Substitutions in a nanobody against a Clostridioides amidase

The starting design is a nanobody (VHH) modeled with its three binding loops, CDR1 to CDR3, against a mostly helical surface of N-acetylmuramoyl-L-alanine amidase from Clostridioides. The target sequence may represent one domain of the enzyme.

Target: MYKHTIVYDGEVDKIPATVLGWGYGSNKILICNIKDYVPGRTENLYVVVGGACEKIGSITKENYTMIKGSDRFDTLYKVLDFINR

Starting design: QGQLVESGGGLVQPGGSLRLSCADAGSTSSFSLKAWYRQAPGKERELVARIFLEDFIDYADFVKGRFTISRDNAKSTLYLQMNSLKPEDTAMYYCARFDFRRRRRIAYWGQGTRVTVSA

Computed backbone of the complex, before any changes:
Amino acid sequence: MYKHTIVYDGEVDKIPATVLGWGYGSNKILICNIKDYVPGRTENLYVVVGGACEKIGSITKENYTMIKGSDRFDTLYKVLDFINR
Amino acid sequence: QGQLVESGGGLVQPGGSLRLSCADAGSTSSFSLKAWYRQAPGKERELVARIFLEDFIDYADFVKGRFTISRDNAKSTLYLQMNSLKPEDTAMYYCARFDFRRRRRIAYWGQGTRVTVSA
């Protein structure tokens, strides 16, 4: 059971997703492409980052947090704002 | 601010090259978001390039492959390699570091280094 799972879709979103995972430090974290996501193995499904936000609802009924900007740097800014809230 | 110091500006002919450096003694973190901005006389300051980590990079459209941003975290130094310089690149060039804190973005700026491109 992971504490947090961060899901991304395209390569442009992998870095923002990775940064969000680093914001949790030593917790049990999974960072994966949406194509590899397996529902029901995480306490918190935080991160449908960028393009994954459009697909995740068809894959799982779990509650999740979405972080999406207008481009990859805007997504990164929102991730940084999120982990420093 | 005394923590960010740019260098490497100067006078260069069109088509020439310059390498700008920015020493950021107040930061050793690879997590910092760093950027180069420029301001020409009578114009607003504009983004040139920004970098997160070593390879998460974005350039303004006017750069068109002529400039390369990079960083050396061991030296806490940000670089801008400028090639194929044009007269319209004449400006004061500033480095910046952005820190993120509880609903605020805090920017630290250098004093700038002047680049002049003319015959």
């Amino acid at each position: 059971m992971y504490k947090h799972t961060i899901v991304y879709d395209g390569e442009v979103d992998k870095i923002p997703a990775t940064v969000l995972g680093w914001g949790y430090g030593s917790n049990k974290i999974l960072i994966c492409n949406i194509k590899d996501y397996v529902p029901g193995r995480t306490e918190n499904l935080y991160v449908v980052v960028g393009g994954a936000c459009e697909k995740i609802g068809s894959i799982t009924k779990e509650n999740y947090t979405m972080i999406k900007g207008s481009d990859r740097f805007d997504t990164l800014y929102k991730v940084l704002d999120f982990i420093n809230r | 601010q005394g923590q960010l110091v740019e260098s490497g500006g100067g006078l260069v002919q069109p088509g020439g090259s310059l390498r700008l450096s920015c020493a950021d003694a107040g930061s050793t973190s690879s997590f910092s978001l760093k950027a180069w901005y420029r301001q020409a006389p009578g114009k607003e300051r504009e983004l040139v390039a920004r970098i997160f980590l070593e390879d998460f990079i974005d350039y303004a459209d006017f750069v068109k492959g002529r400039f390369t941003i990079s960083r050396d975290n061991a030296k806490s130094t940000l670089y801008l390699q400028m090639n194929s310089l044009k007269p319209e690149d004449t400006a004061m060039y500033y480095c910046a570091r952005f820190d993120f804190r509880r609903r605020r973005r805090i920017a630290y700026w250098g004093q700038g280094t002047r680049v002049t491109v003319s015959a």

Numbering is sequential along each chain and follows no antibody scheme. All structures and effects on binding are computed, and none has been tested by experiment.

In CDR2, binder Phe52 and Phe56 cover a patch formed by target Ile15, Pro16, Val19, Arg72, Phe73 and Leu76. Binder Leu33, Arg50 and Asp58 gather around target Phe73, while binder Phe31 and Leu53 rest on target Trp22. From CDR3, Phe100 lies against target Tyr77 and Leu80, and Arg105 forms a salt bridge with target Asp81. Each design below alters the binder and is compared with the parent, meaning the best design so far.

Leu33Tyr is predicted to be harmless but no improvement. Like leucine, the tyrosine in CDR1 contacts target Phe73 and Tyr77, and it adds a hydrogen bond to the latter. Contacts also appear elsewhere, with target Ile83, Asn84 and Arg85, yet these additions bring no overall gain, and the parent stays.

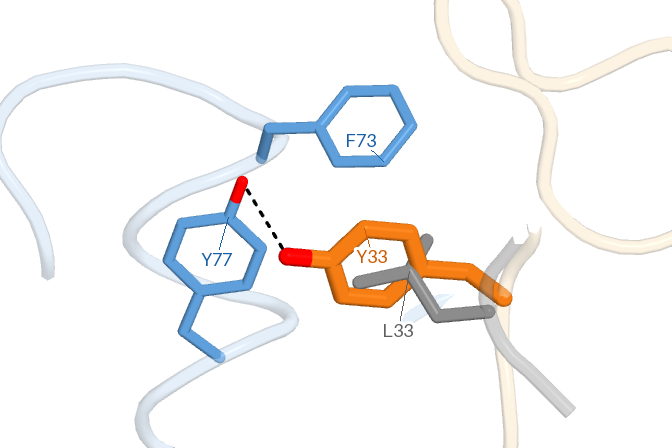
Leu33Tyr beside target Phe73 and Tyr77, with the old side chain gray, the new one orange and target residues blue. The close-ups each come from a single predicted structure, whose polar contacts are dashed; the discussion ignores those that don't recur across predictions.

Phe56Val is predicted to be harmful. The parent's ring spans target Ile15, Pro16, Arg72, Phe73 and Leu76, whereas the valine design cannot be placed reliably on the target. A short, branched side chain probably covers too little of this broad patch.

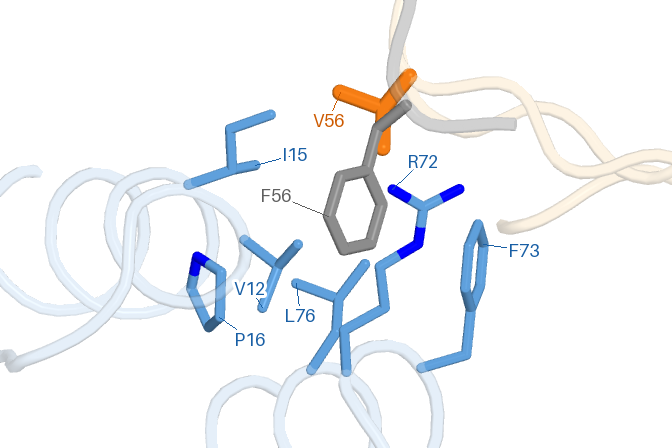
Phe56Val among target Ile15, Pro16, Arg72, Phe73 and Leu76.

The prediction for Phe56Leu is also harmful. Leucine reaches farther than valine and remains hydrophobic, but again no dependable binding arrangement emerges. Hydrophobicity alone seems unable to replace the flat aromatic face.

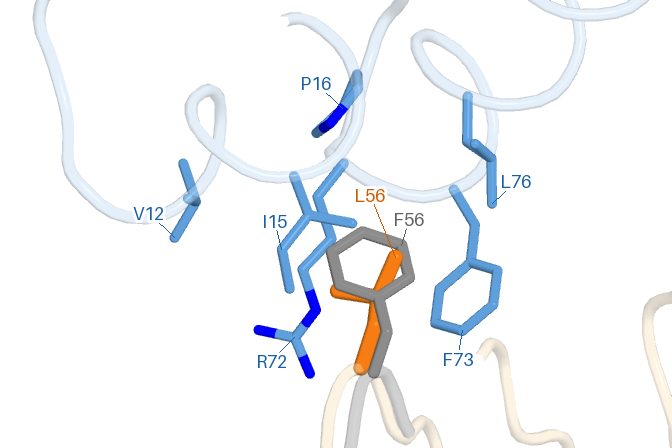
Phe56Leu with target Ile15, Pro16, Arg72, Phe73 and Leu76.

In CDR3, Phe100Leu is predicted to be harmful. Phenylalanine lies against target Tyr77 and Leu80, and the smaller leucine may fill that space less well. The new complex is too uncertain to confirm this.

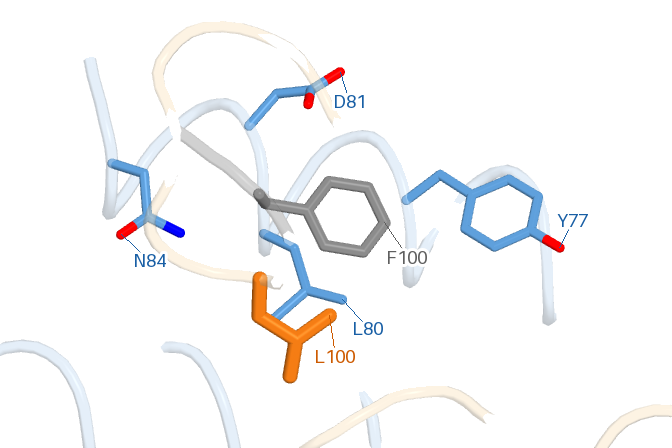
Phe100Leu laid onto the parent's pose, near target Tyr77, Leu80, Asp81 and Asn84.

Arg105Pro is expected to harm binding. The arginine leans on target Tyr77 and pairs with target Asp81. Proline has neither the reach nor the charge, and it constrains the backbone, any of which could explain why this design has no well-defined position.

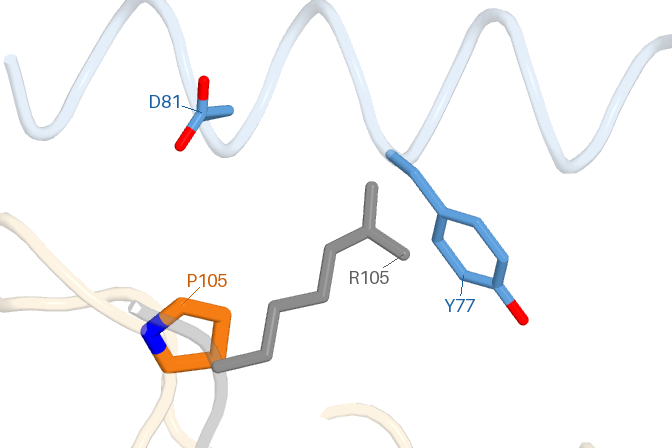
Arg105Pro beside target Tyr77 and Asp81.

Together, Asp55Ser+Arg102Gly are predicted to be harmful. In the parent, Asp55 of CDR2 makes no lasting target contact, and Arg102 of CDR3 only grazes target Asn84 and Arg85. These contacts do not explain the result, and the new design yields no trustworthy complex to inspect.

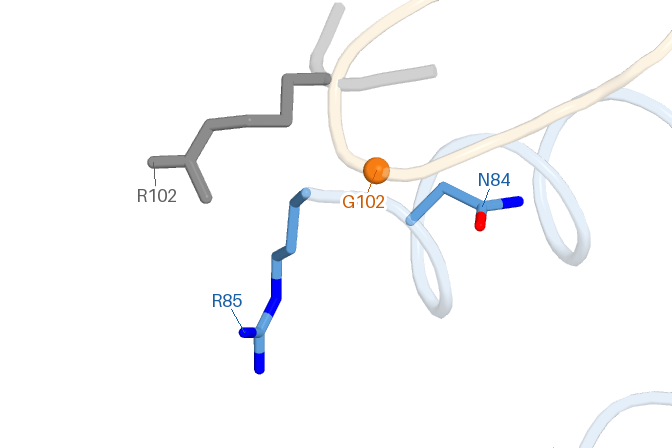
Arg102Gly overlaid on the parent's pose, near target Asn84 and Arg85.

Leu33Val is predicted to be helpful. Valine keeps the contacts with target Phe73 and Tyr77, and binder Phe52 now reaches target Phe73 too. Its compact shape may let neighboring side chains settle closer, although the tolerated tyrosine shows that size is not the whole story. This design becomes the parent.

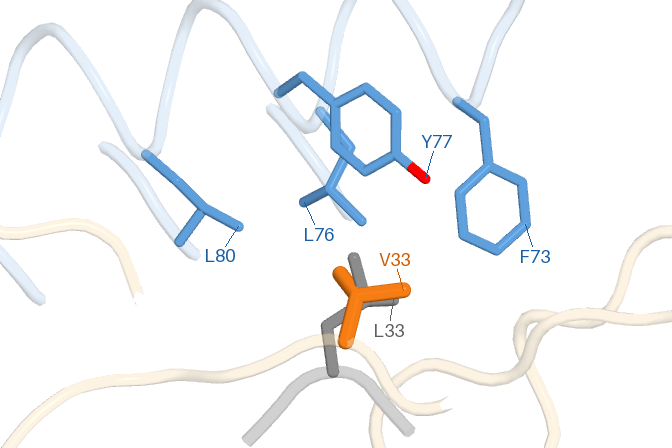
Leu33Val facing target Phe73, Leu76, Tyr77 and Leu80.

Phe52His+Phe100Lys is predicted to be strongly harmful. Binder Phe52 covers target Ile15, Val19, Phe73 and Leu76, and binder Phe100 covers target Tyr77 and Leu80. With both replaced, the modeled placement becomes unreliable. Polar and charged groups probably suit these largely nonpolar surfaces poorly, but neither substitution can be blamed alone.

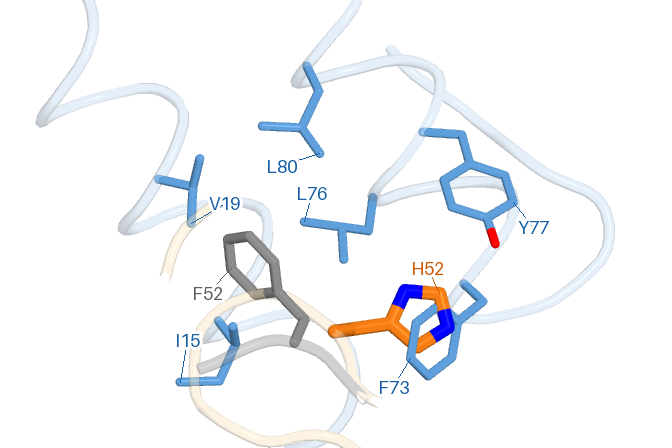
Phe52His laid onto the parent's pose, among target Ile15, Val19, Phe73 and Leu76.

For Leu53Phe+Phe100Tyr, the predicted effect is harmful. Binder Phe53 still meets target Trp22, and binder Tyr100 still meets target Tyr77 and Leu80, but the backbone hydrogen bond from position 100 to target Asn84 disappears. That loss may contribute, though the two substitutions cannot be separated.

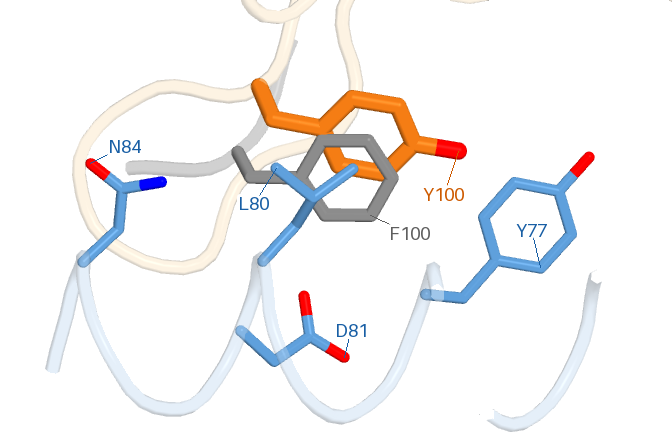
Phe100Tyr with target Tyr77, Leu80, Asp81 and Asn84.

Arg103Gln is predicted to be neutral and is not carried forward. This CDR3 position trades a backbone-to-backbone hydrogen bond with target Asn84 for packing against target Arg85. Its positive charge appears dispensable.

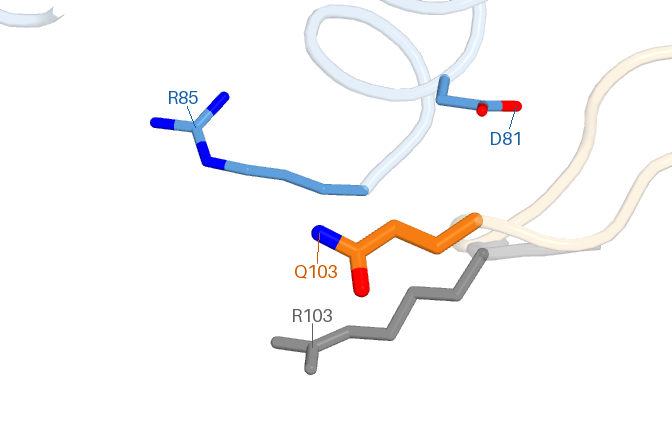
Arg103Gln near target Asp81 and Arg85.

The combination Phe100Arg+Arg103Tyr is predicted to be harmful. Binder Arg100 retains contact with target Tyr77 and Leu80 and gains a salt bridge to target Asp81, while binder Tyr103 rests on target Arg85. Binder Asp58 also pairs with target Arg72. However, both substituted positions lose their backbone hydrogen bonds to target Asn84, and target Tyr77 loses its hydrogen bond from binder Arg50 and its packing with binder Arg105. The new salt bridges apparently do not repay these losses.

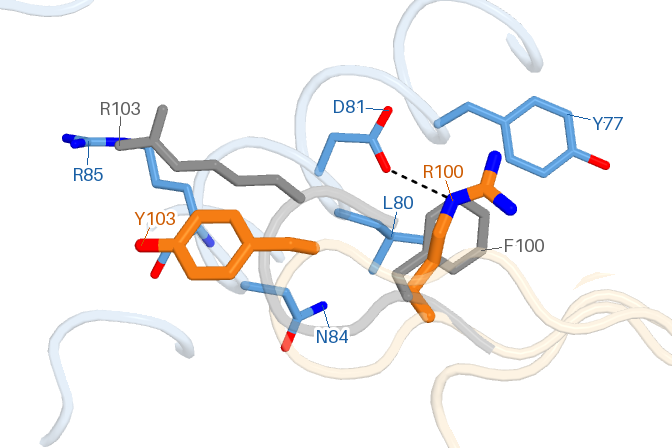
Phe100Arg+Arg103Tyr alongside target Tyr77, Leu80, Asp81, Asn84 and Arg85.

Arg105Tyr is predicted to do harm. The packing against target Tyr77 and the salt bridge to target Asp81 both vanish, and tyrosine finds no stable contact in their place. Taken with the proline design, this suggests that the site needs arginine's reach and positive charge.

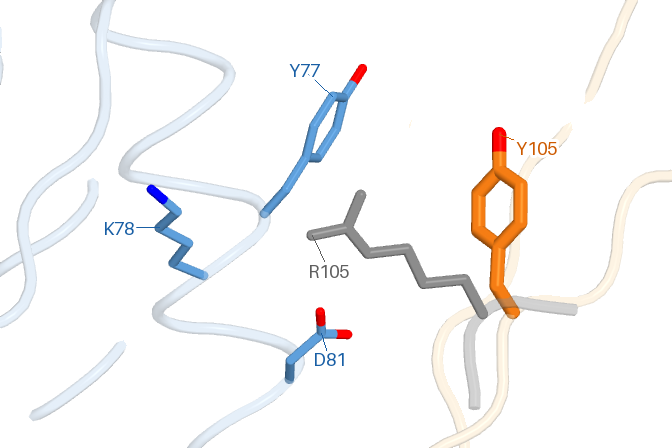
Arg105Tyr near target Tyr77, Lys78 and Asp81.

A strongly harmful effect is predicted for Arg50Gly. This CDR2 arginine lies against target Phe73 and hydrogen bonds to target Tyr77. Glycine has no side chain for either job, which plausibly explains why the model no longer settles on a clear binding mode.

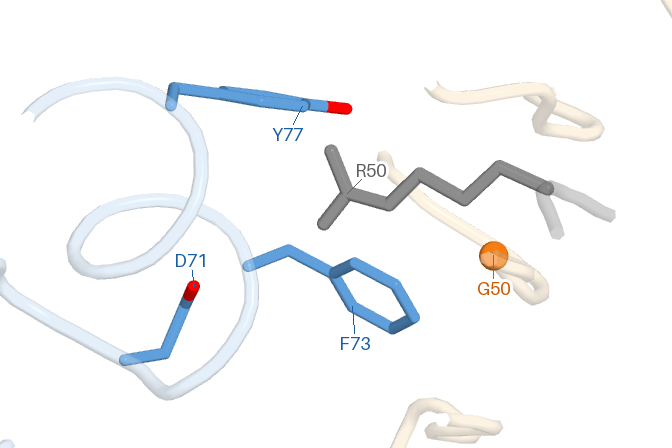
Arg50Gly with target Asp71, Phe73 and Tyr77.

Phe56Trp is predicted to be harmful. Tryptophan touches the same target residues as phenylalanine, namely Ile15, Pro16, Arg72, Phe73 and Leu76, so the contacts offer no explanation. Since smaller and larger replacements both fare worse, the patch seems to prefer phenylalanine's particular shape.

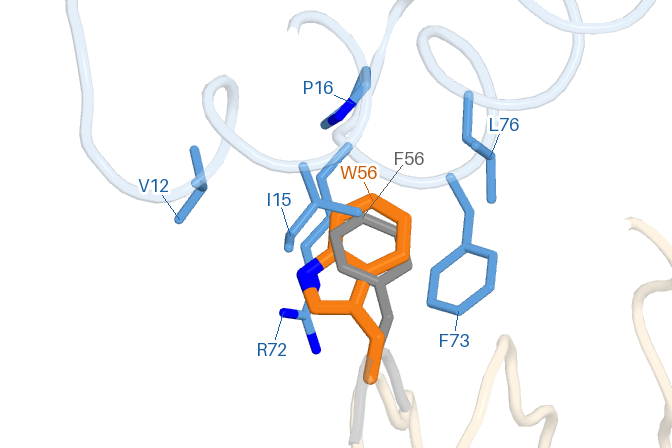
Phe56Trp among target Ile15, Pro16, Arg72, Phe73 and Leu76.

Asp58Ile is expected to be very harmful. The aspartate in CDR2 sits against target Phe73, and the isoleucine design has no reliable placement. That contact hardly explains so large an effect. Aspartate might also help position binder Arg50 or complement the charge of nearby target Arg72.

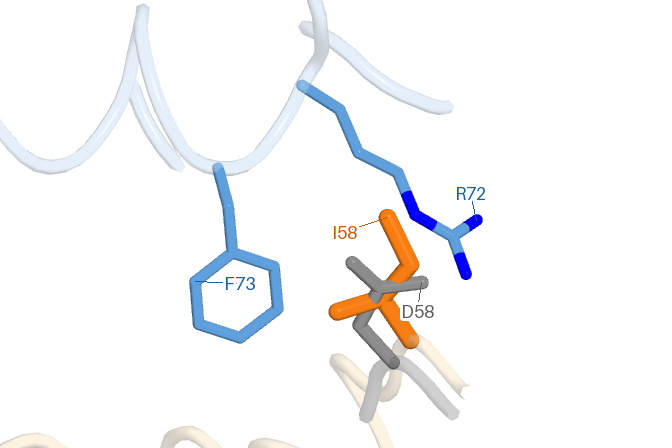
Asp58Ile beside target Arg72 and Phe73.

Phe31Leu+Phe100Trp is predicted to be helpful. In CDR1, Leu31 keeps the contact with target Trp22 but gives up those with target Leu80 and Ile83. Binder Trp100 still covers target Tyr77 and Leu80 and extends over target Asp81 and Asn84, with a hydrogen bond to Asp81 replacing the backbone bond to Asn84. Tryptophan's broad ring and NH donor plausibly suit this border between nonpolar and polar surface, but the gain belongs to the pair. Both substitutions enter the parent.

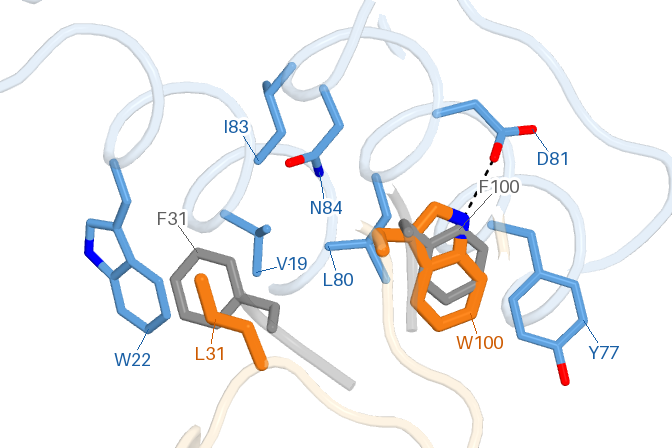
Phe31Leu+Phe100Trp with target Trp22, Tyr77, Leu80, Asp81, Ile83 and Asn84.

On its own, Arg103Tyr is predicted to be helpful. Tyrosine preserves the backbone hydrogen bond with target Asn84 and the packing against target Arg85, while losing a hydrogen bond to that arginine's backbone. Elsewhere, binder Arg50 gains a salt bridge to target Asp71, although the like-charged binder Asp58 also comes close to Asp71. An aromatic ring may be a better partner for target Arg85 than arginine or glutamine is. The result also points to Phe100Arg as the liability in the earlier pair, though the parent differs there. Tyr103 is carried forward.

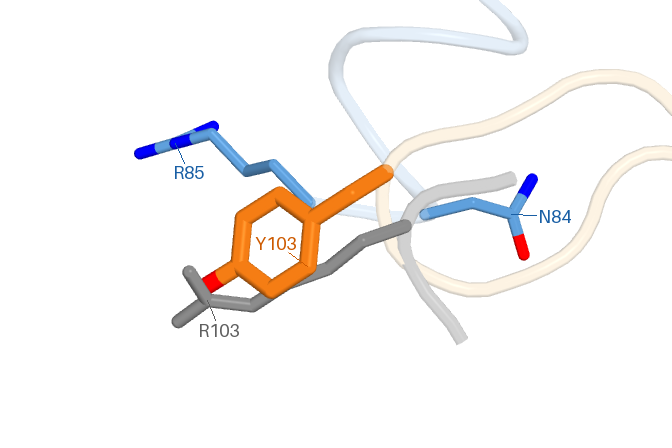
Arg103Tyr beside target Asn84 and Arg85.

Ser30Arg is predicted to be harmless, with no benefit. The serine in CDR1 has no consistent target contact, and arginine merely brushes target Trp22. The position seems peripheral, and the parent keeps serine.

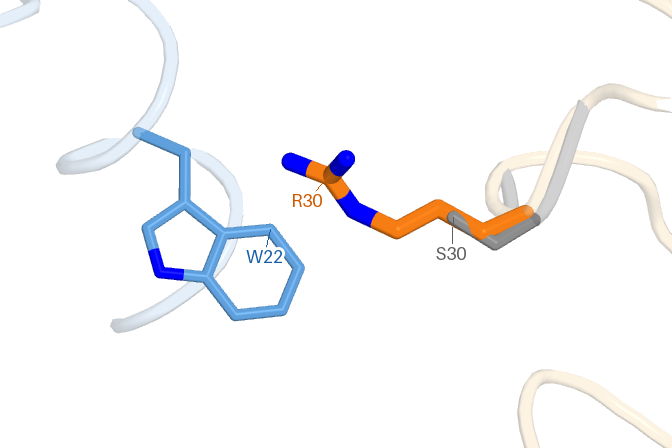
Ser30Arg near target Trp22.

Val33Phe+Tyr103Asp is predicted to be strongly harmful. In the parent, Val33 fits against target Phe73 and Tyr77, and Tyr103 lies along target Asn84 and Arg85. The new complex is too uncertain to interpret. Phenylalanine might disturb the fit, or aspartate might give up useful packing, but the earlier tolerance of tyrosine at position 33 cautions against blaming bulk alone.

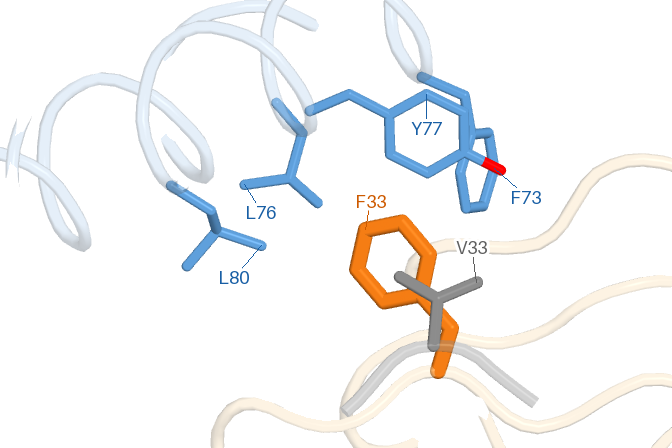
Val33Phe facing target Phe73, Leu76, Tyr77 and Leu80.

The best design overall carries Phe31Leu+Leu33Val+Phe100Trp+Arg103Tyr. It is predicted to be far better than the starting design, with moderate confidence in its modeled interface.

Final design: QGQLVESGGGLVQPGGSLRLSCADAGSTSSLSVKAWYRQAPGKERELVARIFLEDFIDYADFVKGRFTISRDNAKSTLYLQMNSLKPEDTAMYYCARFDWRRYRRIAYWGQGTRVTVSA

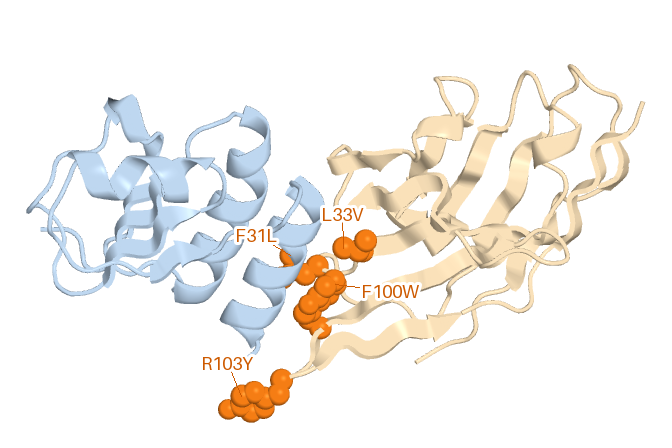
The whole final complex, with the target pale blue, the binder pale orange and side chains that differ from the start as orange spheres.

The predictions favor a binder that covers this target's helical surface with well-fitted hydrophobic side chains. Binder Phe52 and Phe56 carry the patch around target Ile15, Phe73 and Leu76, with valine preferred at binder position 33 and leucines at 31 and 53 meeting target Trp22. In CDR3, they favor tryptophan at 100 over target Tyr77, Leu80 and Asp81, at least together with binder Leu31, and tyrosine at 103 against target Arg85. They also favor keeping binder Arg50 for target Asp71, Phe73 and Tyr77, binder Asp58 beside target Phe73, and binder Arg105 for target Asp81.

The predictions argue against resizing binder Phe56, shrinking position 100 to leucine, or removing the charged side chains at 50, 58 and 105. Paired substitutions also warn, less directly, against histidine at 52 and a positive charge at 100. Extra hydrogen bonds and salt bridges do not by themselves improve predicted binding, so each is best judged by what happens to the interface around it.